# A helical minibinder against a toluene-4-monooxygenase system B family protein

The surface this binder covers is a stretch of β-strands and their adjoining loops, rich in hydrophobic side chains with some polar and charged ones among them. It belongs to a bacterial toluene-4-monooxygenase system B family protein, and the binder is a 72-residue chain of three helices. Nothing here is measured in an experiment: structures and binding effects alike are computational predictions.

Target sequence: MIDLAGAILVPSRRVRRRRGALAPSPSSFIEEPTMALFPVISNFQEDFVLLLLPVDTENTMDEVAAAAAHHSVGTRVAPRPDKVVRVRRQGASDFFPRDQRLAETGVRPMETLEFIFCDA

Starting binder sequence: NSEIEEIVEKYFNLVPEKAKEMGKSKEKFLEGIEDFLEQLEFMMDMSGDEIKEELQEMYDEIKKAKKREFNQ

Modelled complex:
């Protein structure tokens, strides 16, 4: 009873060993949905610090505002549930449309953005 | 480079004014600077070379400004 099945039964383990010893397999290279790490500076209303905010260029400005609020509201900034947080360039008077994607705004990496509580 | 200088200027001019208006201490302002520097380190580790160089430049400028303003 010379059973080479033990050696044959390892084909899937040989794939794992090759992955561990060599370059990762193509399936391990299936990138998660692209997250473009795009740094902006959050100047959040009523926050006493500026924060470095990692966002995705495919985010809408509402999604960027939600990310900023996540890091400021509830810790240093009191919640205002009857307001919406909107985004504009530092020093600008006009806000980006809420559904505009960051990629469409011309915002540069590490640019400072204002996050302001506004009436809904 | 000039954008980085603006960001550093805003941090060390705007943030102390905001902290004073909110009744926060100088120590709380320093904690915010340290958190910002930690976030820069994290993002540099996750960034491609071009963005990493910009983040490193901002990191260095903020550290220099922190030393000037707080001797730390």
């Amino acid at each position: 009873m010379i059973d080479l099945a033990g050696a044959i039964l390892v084909p899937s383990r040989r794939v794992r060993r090759r992955r561990g010893a060599l370059a990762p397999s193509p399936s391990s290279f299936i990138e998660e949905p692209t997250m473009a790490l795009f740094p902006v500076i959050s100047n959040f209303q009523e926050d006493f610090v500026l924060l470095l905010l990692p966002v995705d260029t495919e985010n809408t400005m509402d999604e960027v505002a939600a990310a900023a609020a996540h890091h400021s509201v509830g810790t240093r900034v009191a919640p205002r549930p009857d307001k919406v947080v909107r985004v504009r360039r530092q020093g600008a008077s006009d806000f980006f449309p809420r559904d505009q994607r960051l990629a469409e705004t011309g915002v540069r990496p590490m640019e400072t953005l204002e996050f302001i509580f506004c009436d809904a | 480079n000039s954008e980085i200088e603006e960001i550093v200027e805003k941090y060390f001019n705007l943030v102390p004014e905001k902290a004073k208006e909110m009744g926060k201490s100088k120590e709380k302002f320093l904690e915010g600077i340290e958190d910002f520097l930690e976030q820069l380190e994290f993002m540099m580790d996750m960034s491609g070379d071009e963005i990493k160089e910009e983040l490193q430049e901002m990191y260095d400028e903020i550290k220099k400004a922190k030393k000037r303003e707080f001797n730390q």

Each design is built on the running best, initially the starting binder, and compared with it. Residues belong to the binder unless identified as the target's.

## Helix 1 and the target's F48 and L50

What does K20A+M22Q+M46V+M58V do to the starting binder? It is predicted to be beneficial and becomes the running best. In helix 1, position 20 has no lasting contact before or after, and Q22 keeps only target F48, where methionine also reaches target E46 and D47. Position 46 in helix 2 still grazes target L37, while V58 in helix 3 retains target M110 but loses target I41. These thinner contacts do not explain the gain.

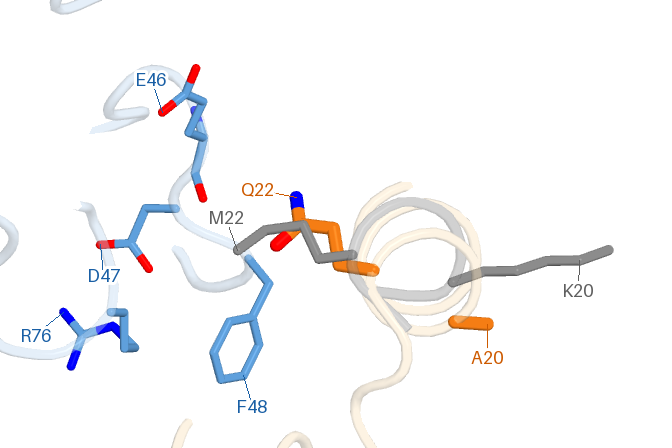
M22Q and K20A with target E46, D47, F48 and R76, showing old side chains in gray, new ones in orange and target residues in blue. Here and below, any dashes link polar atoms that lie close in one sampled model; some don't hold up in repeat predictions, and the text doesn't count them.

How does V15K+Q22L+M43E+I51V fare? It ranks lower, and no reliable bound structure emerges. In the running best, V15 lies against target L50, I51 against target P39, and M43 across target L37, P39, L52 and P54. Placing charges at 15 and 43, against such nonpolar partners, is a plausible cause.

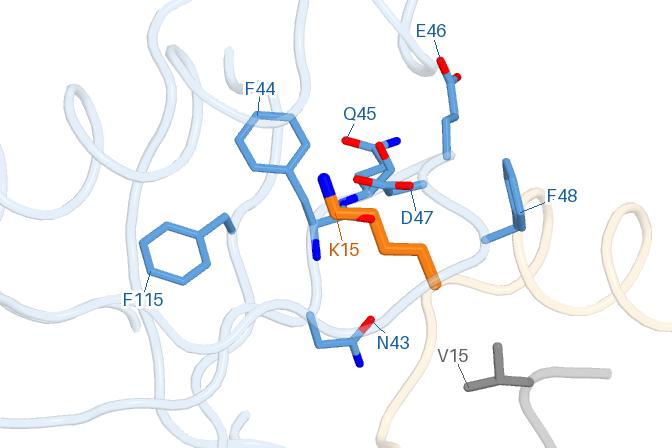
V15K laid onto the earlier design's pose, near target N43, F44, D47 and F48.

What about V15A+K18R, both in helix 1? Predicted binding is reduced. K18 only brushes target N43 and D47 in the running best, whereas arginine hydrogen-bonds to the former and to the backbone of the latter, and rests on target F48. Alanine, however, gives up valine's contact with target L50 and just grazes target F48. The new hydrogen bonds, which compete with water, may not repay the lost packing.

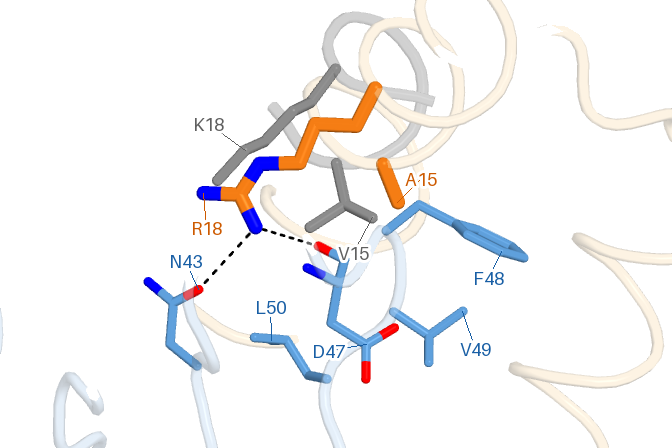
K18R and V15A beside target N43, D47, F48 and L50.

Where does K10L+Y11W+K24D+L55F lead? It is predicted to destabilize the complex. L10 adds target Q90 and T112 to its contact with target L50, F55 adds target P39 to target M110, and loop position 24 stays on target F48. W11 covers target V49 and L50 but lacks tyrosine's hydrogen bond to the latter's backbone. Elsewhere, E6 meets target Q90 and L40 leaves target L52. The losses may outweigh the additions, since touching more residues need not mean fitting better.

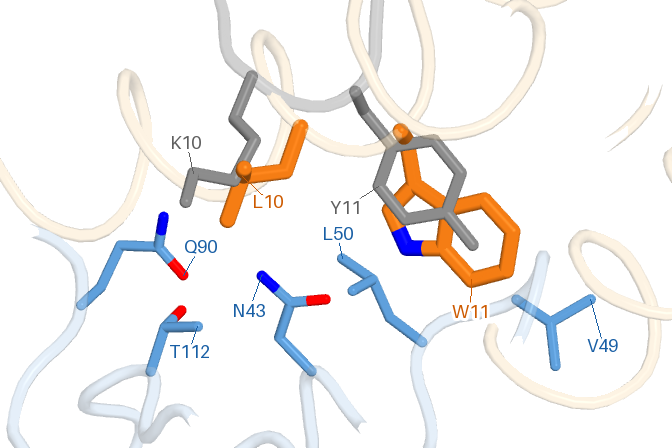
K10L and Y11W with target V49, L50, Q90 and T112.

## Helix 2 and the target's strands

What follows from Q39I+L55N? Predicted binding is greatly reduced, and the binder cannot be placed with confidence. In the running best, Q39 of helix 2 lies against target L52 and hydrogen-bonds to its backbone, which an isoleucine side chain cannot do. L55 of helix 3 touches target M110, a nonpolar partner less suited to asparagine. Either change could be responsible.

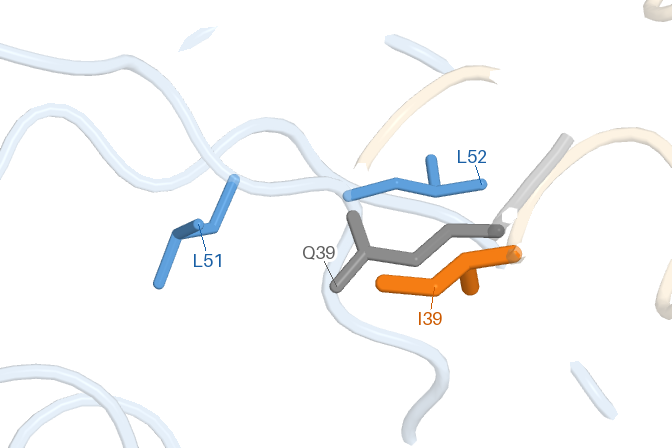
Q39I superimposed on the earlier design's pose, beside target L51 and L52.

And A19T+Q22K+Q39D+L40E? This design is predicted to be strongly deleterious, again without a dependable pose. Beforehand, A19 and Q22 touch target F48, while Q39 and L40 meet target L52. Two neighbouring carboxylates would probably be costly to bury against that leucine, though the helix 1 substitutions may contribute too.

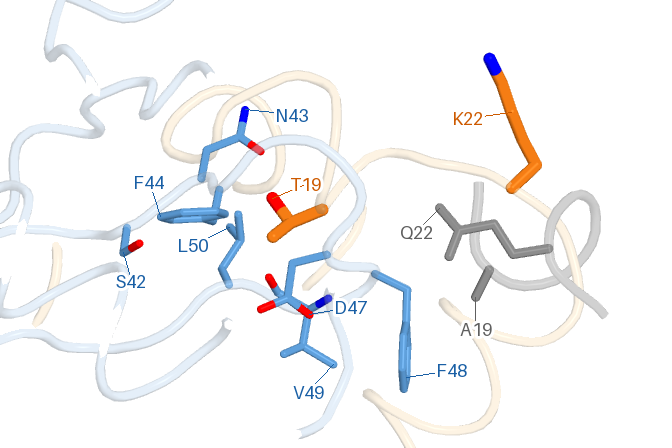
Q22K and A19T laid onto the earlier design's pose, near target N43, D47, F48 and V49.

How do the conservative substitutions M43L+V58L compare? They are expected to hurt, and the binding geometry becomes uncertain. M43 spans target L37, P39, L52 and P54 in the running best, and V58 sits on target M110. Branched leucine may fail to follow methionine's flexible reach, or the extra bulk at 58 may crowd its surroundings.

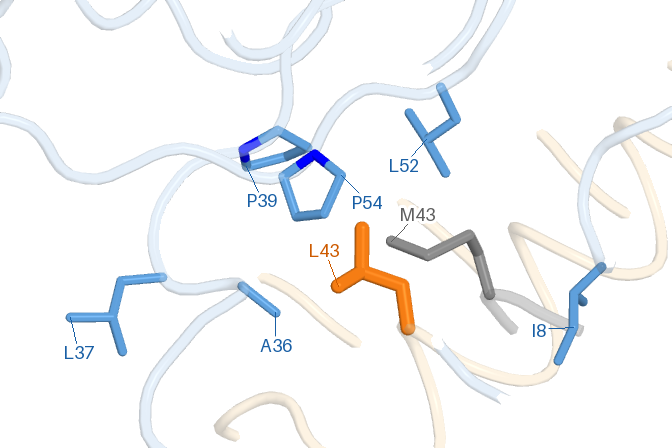
M43L among target L37, P39, L52 and P54.

What happens with the aromatic pair K10Y+F42W? The design ranks below the running best. In helix 1, position 10 trades target L50 for target Q90 and T112. In helix 2, tryptophan loses phenylalanine's contact with target I8 and only skims target A23. Both rings give up a hydrophobic partner, which may account for the decline.

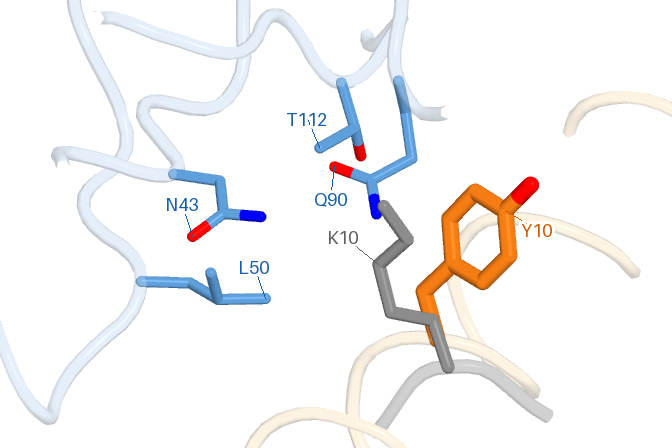
K10Y with target N43, L50, Q90 and T112.

What does D35L+F42V do in helix 2? Predicted binding is greatly improved, making this the running best. D35 has no lasting contact, but leucine settles against target L51, and the smaller V42 still reaches target I8. In helix 1, K18 gains contact with target L50 and Q22 with target E46. Replacing a charge with a leucine that covers another leucine is an appealing explanation, although neither substitution is tested alone.

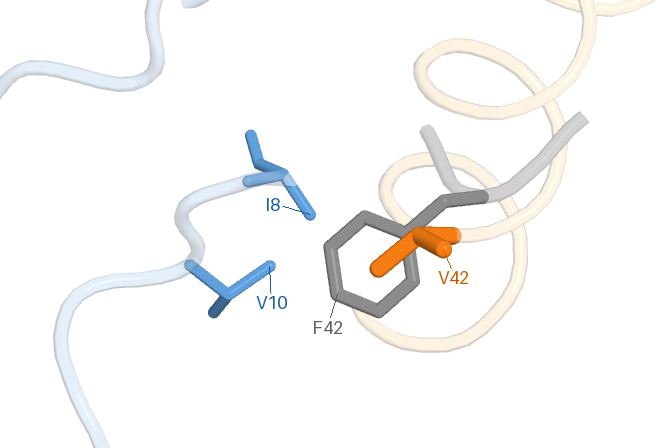
F42V beside target I8 and V10.

## Around binder position 43

How does M43I+M44V, at adjacent helix 2 positions, turn out? It is predicted to destabilize the complex markedly. Isoleucine keeps target L52 and P54 but loses target P39, while position 44 has no persistent contact in either form. The binder also shifts, and V58 parts from target M110. A shorter, β-branched side chain at 43 seems unable to span the same patch.

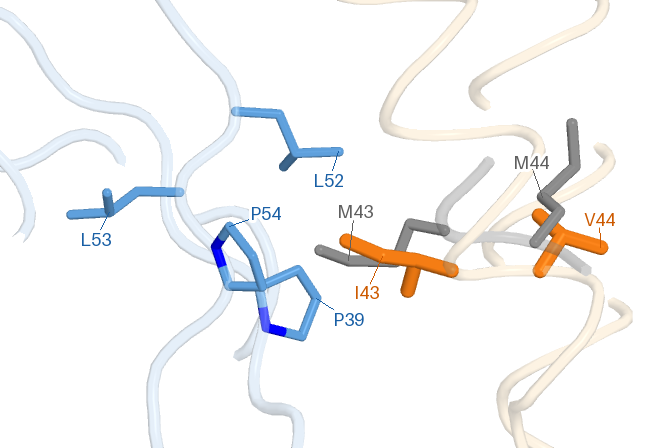
M43I and M44V with target P39, L52 and P54.

What of E21K+M43I? It ranks far lower. Position 21 in helix 1 engages the target with neither charge, and I43 again holds target L52 and P54 without target P39. Q22 gains a hydrogen bond to the backbone of target E46, but I51 and L55 also let go of target P39. Uncovering this proline is a likely cost.

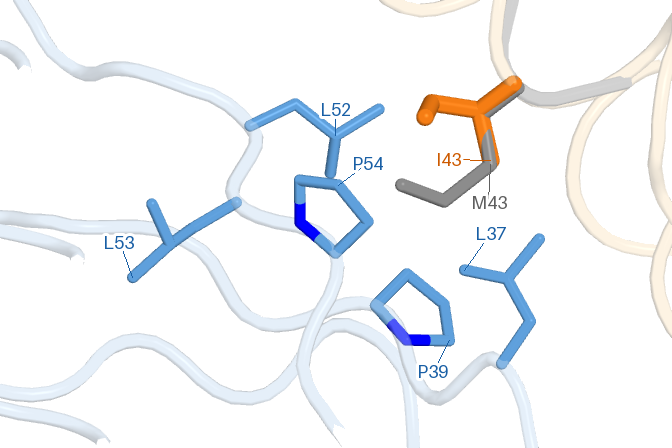
M43I near target L37, P39, L52 and P54.

What is the effect of E3F+M43I? The pair is expected to hurt badly. Early in helix 1, E3 forms a salt bridge with target R108, which phenylalanine exchanges for packing on target P109 and M110. I43 retains only target L52, I51 and L55 lose target P39, and V58 loses target M110. New hydrogen bonds from Y11 and Q22 to the backbones of target L50 and E46, respectively, apparently fail to compensate.

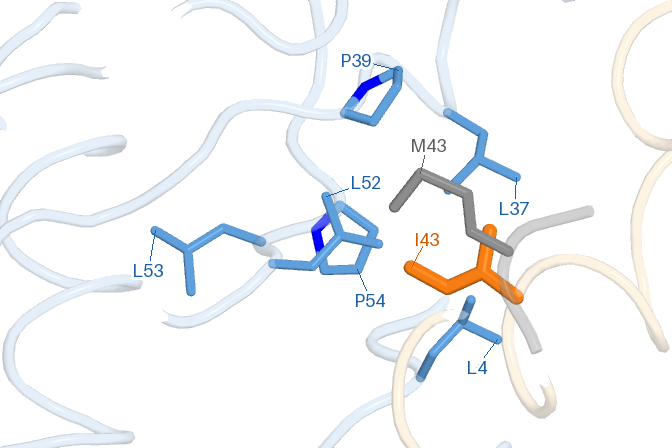
M43I with target L4, L37, P39, L52 and P54.

Where does E38H+M44V, both in helix 2, stand? It ranks far higher and is carried forward as the running best. E38 has no regular partner, whereas histidine lies against I2, near the start of the target chain. Position 44 still makes no lasting contact. A largely neutral ring plausibly suits that isoleucine better than a carboxylate does, but an indirect contribution from V44 cannot be excluded.

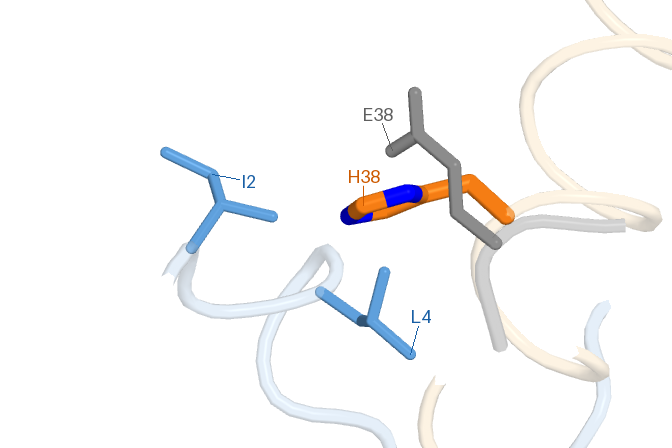
E38H beside target I2 and L4.

## The target's R108–M110 loop and the binder's periphery

What comes of E3F+Y11V in helix 1? Predicted binding is sharply reduced. F3 lies along target R108, P109 and M110 but cannot pair with the arginine's charge. V11 still touches target L50, with much less surface to offer than tyrosine. The missing salt bridge, the smaller side chain or both could explain the drop.

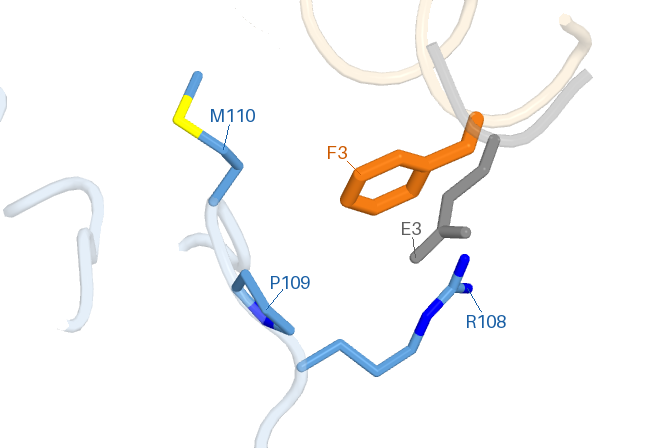
E3F with target R108, P109 and M110.

How does E3F+M43I behave now that H38 and V44 are present? It is again predicted to be strongly deleterious. F3 touches only target M110 in place of the salt bridge to target R108. I43 keeps target L52 without target P39 or P54, and L55 also loses target P39. Similar losses in both backgrounds suggest that charge at 3 and reach at 43 matter, though their shares cannot be separated.

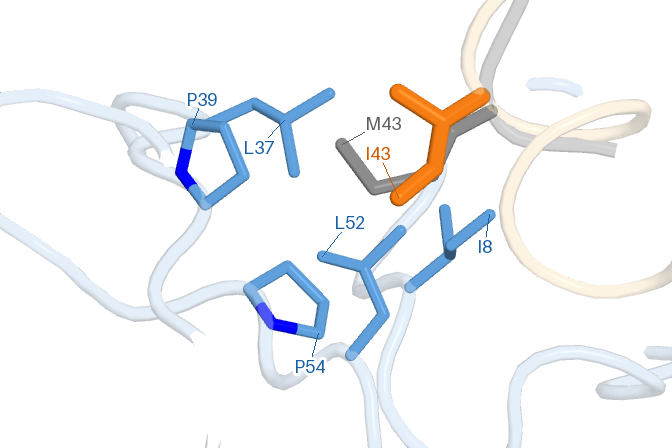
M43I among target I8, L37, P39, L52 and P54.

What should we expect from I7V+K52R? It is predicted to destabilize the complex severely. I7 in helix 1 lightly touches target I41, P109 and M110, whereas valine packs against target I41 alone. Position 52 in helix 3 has no stable contact either way. The binder moves and K18 loses target L50, so the damage may lie in how the whole of helix 1 sits.

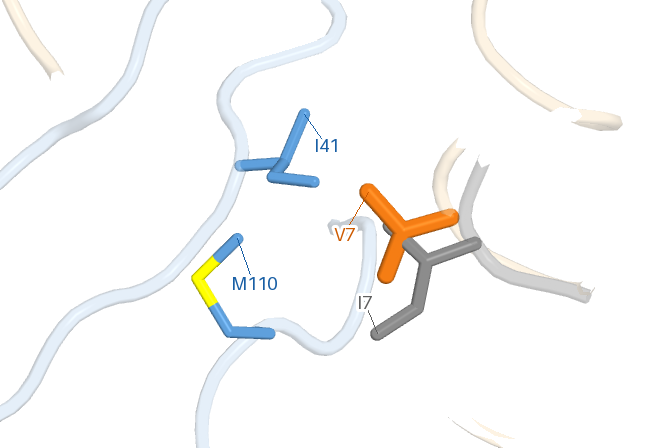
I7V near target I41 and M110, with the old binder laid onto the new pose.

And how does S25T+D60R fare? It ranks far below the running best. Neither loop position 25 nor helix 3 position 60 holds a contact with the target, before or after, and the only loss is between I51 and target P109. The contacts do not explain so large an effect.

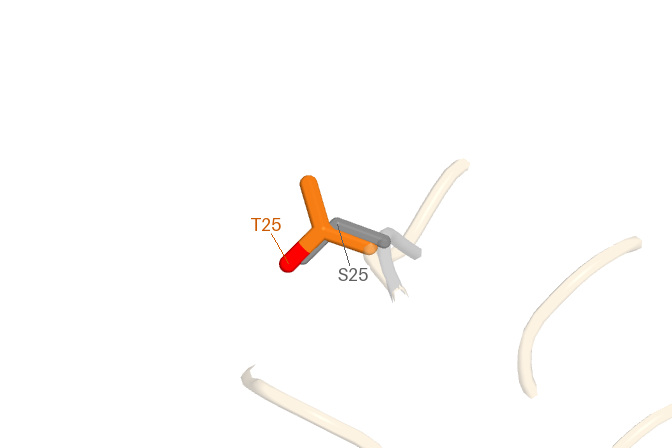
S25T, with no target residue near enough to be drawn.

## The interface as a whole

The overall best design accumulates K20A+M22Q+M46V+M58V, D35L+F42V and E38H+M44V. It ranks far higher than the starting binder, and its interface is predicted with confidence.

Final binder sequence: NSEIEEIVEKYFNLVPEKAAEQGKSKEKFLEGIELFLHQLEVMVDVSGDEIKEELQEVYDEIKKAKKREFNQ

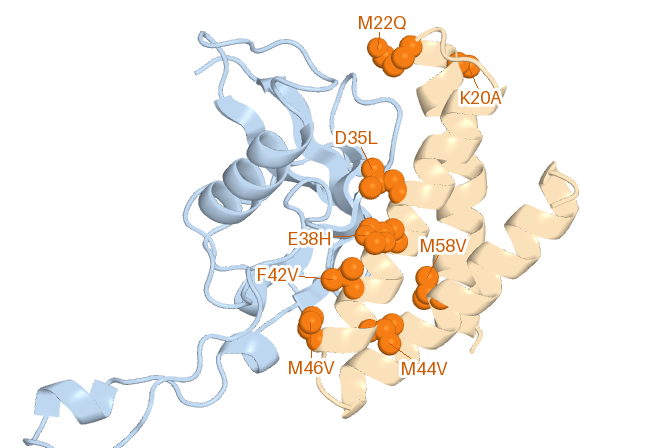
The whole final complex, with the target in pale blue, the binder in pale orange and side chains that differ from the start as orange spheres.

What, then, does this target want from a binder? The predictions favor a largely nonpolar helix 2 laid across its strands. F36 covers target I41 and L50 through L52, L35 meets target L51, and L40 meets target L52, whose backbone takes a hydrogen bond from the neutral amide of Q39. A long, flexible M43 bridges target P39, L52 and P54, while H38, V42 and V46 extend the coverage to target I2, I8 and L37.

On helix 1, the predictions favor an acidic residue at 3 opposite target R108, along with aromatic Y11 and aliphatic L14 and V15 around target L50. K18 hydrogen-bonds to target N43 and the nearby backbone, and joins Q22, K24 and K28 in laying long side chains against target F48. On helix 3, aliphatic I51, L55 and V58 together cover target P39, P109 and M110.

The predictions disfavor designs that put charges against the hydrophobic patch, branch the side chain at 43, replace Y11 or Q39, or trade the salt bridge at 3 for an aromatic ring. Each of these lessons is inferred from substitutions made in combination. Overall, they favor extending nonpolar coverage from helix 2 while keeping the existing packing and polar anchors in place.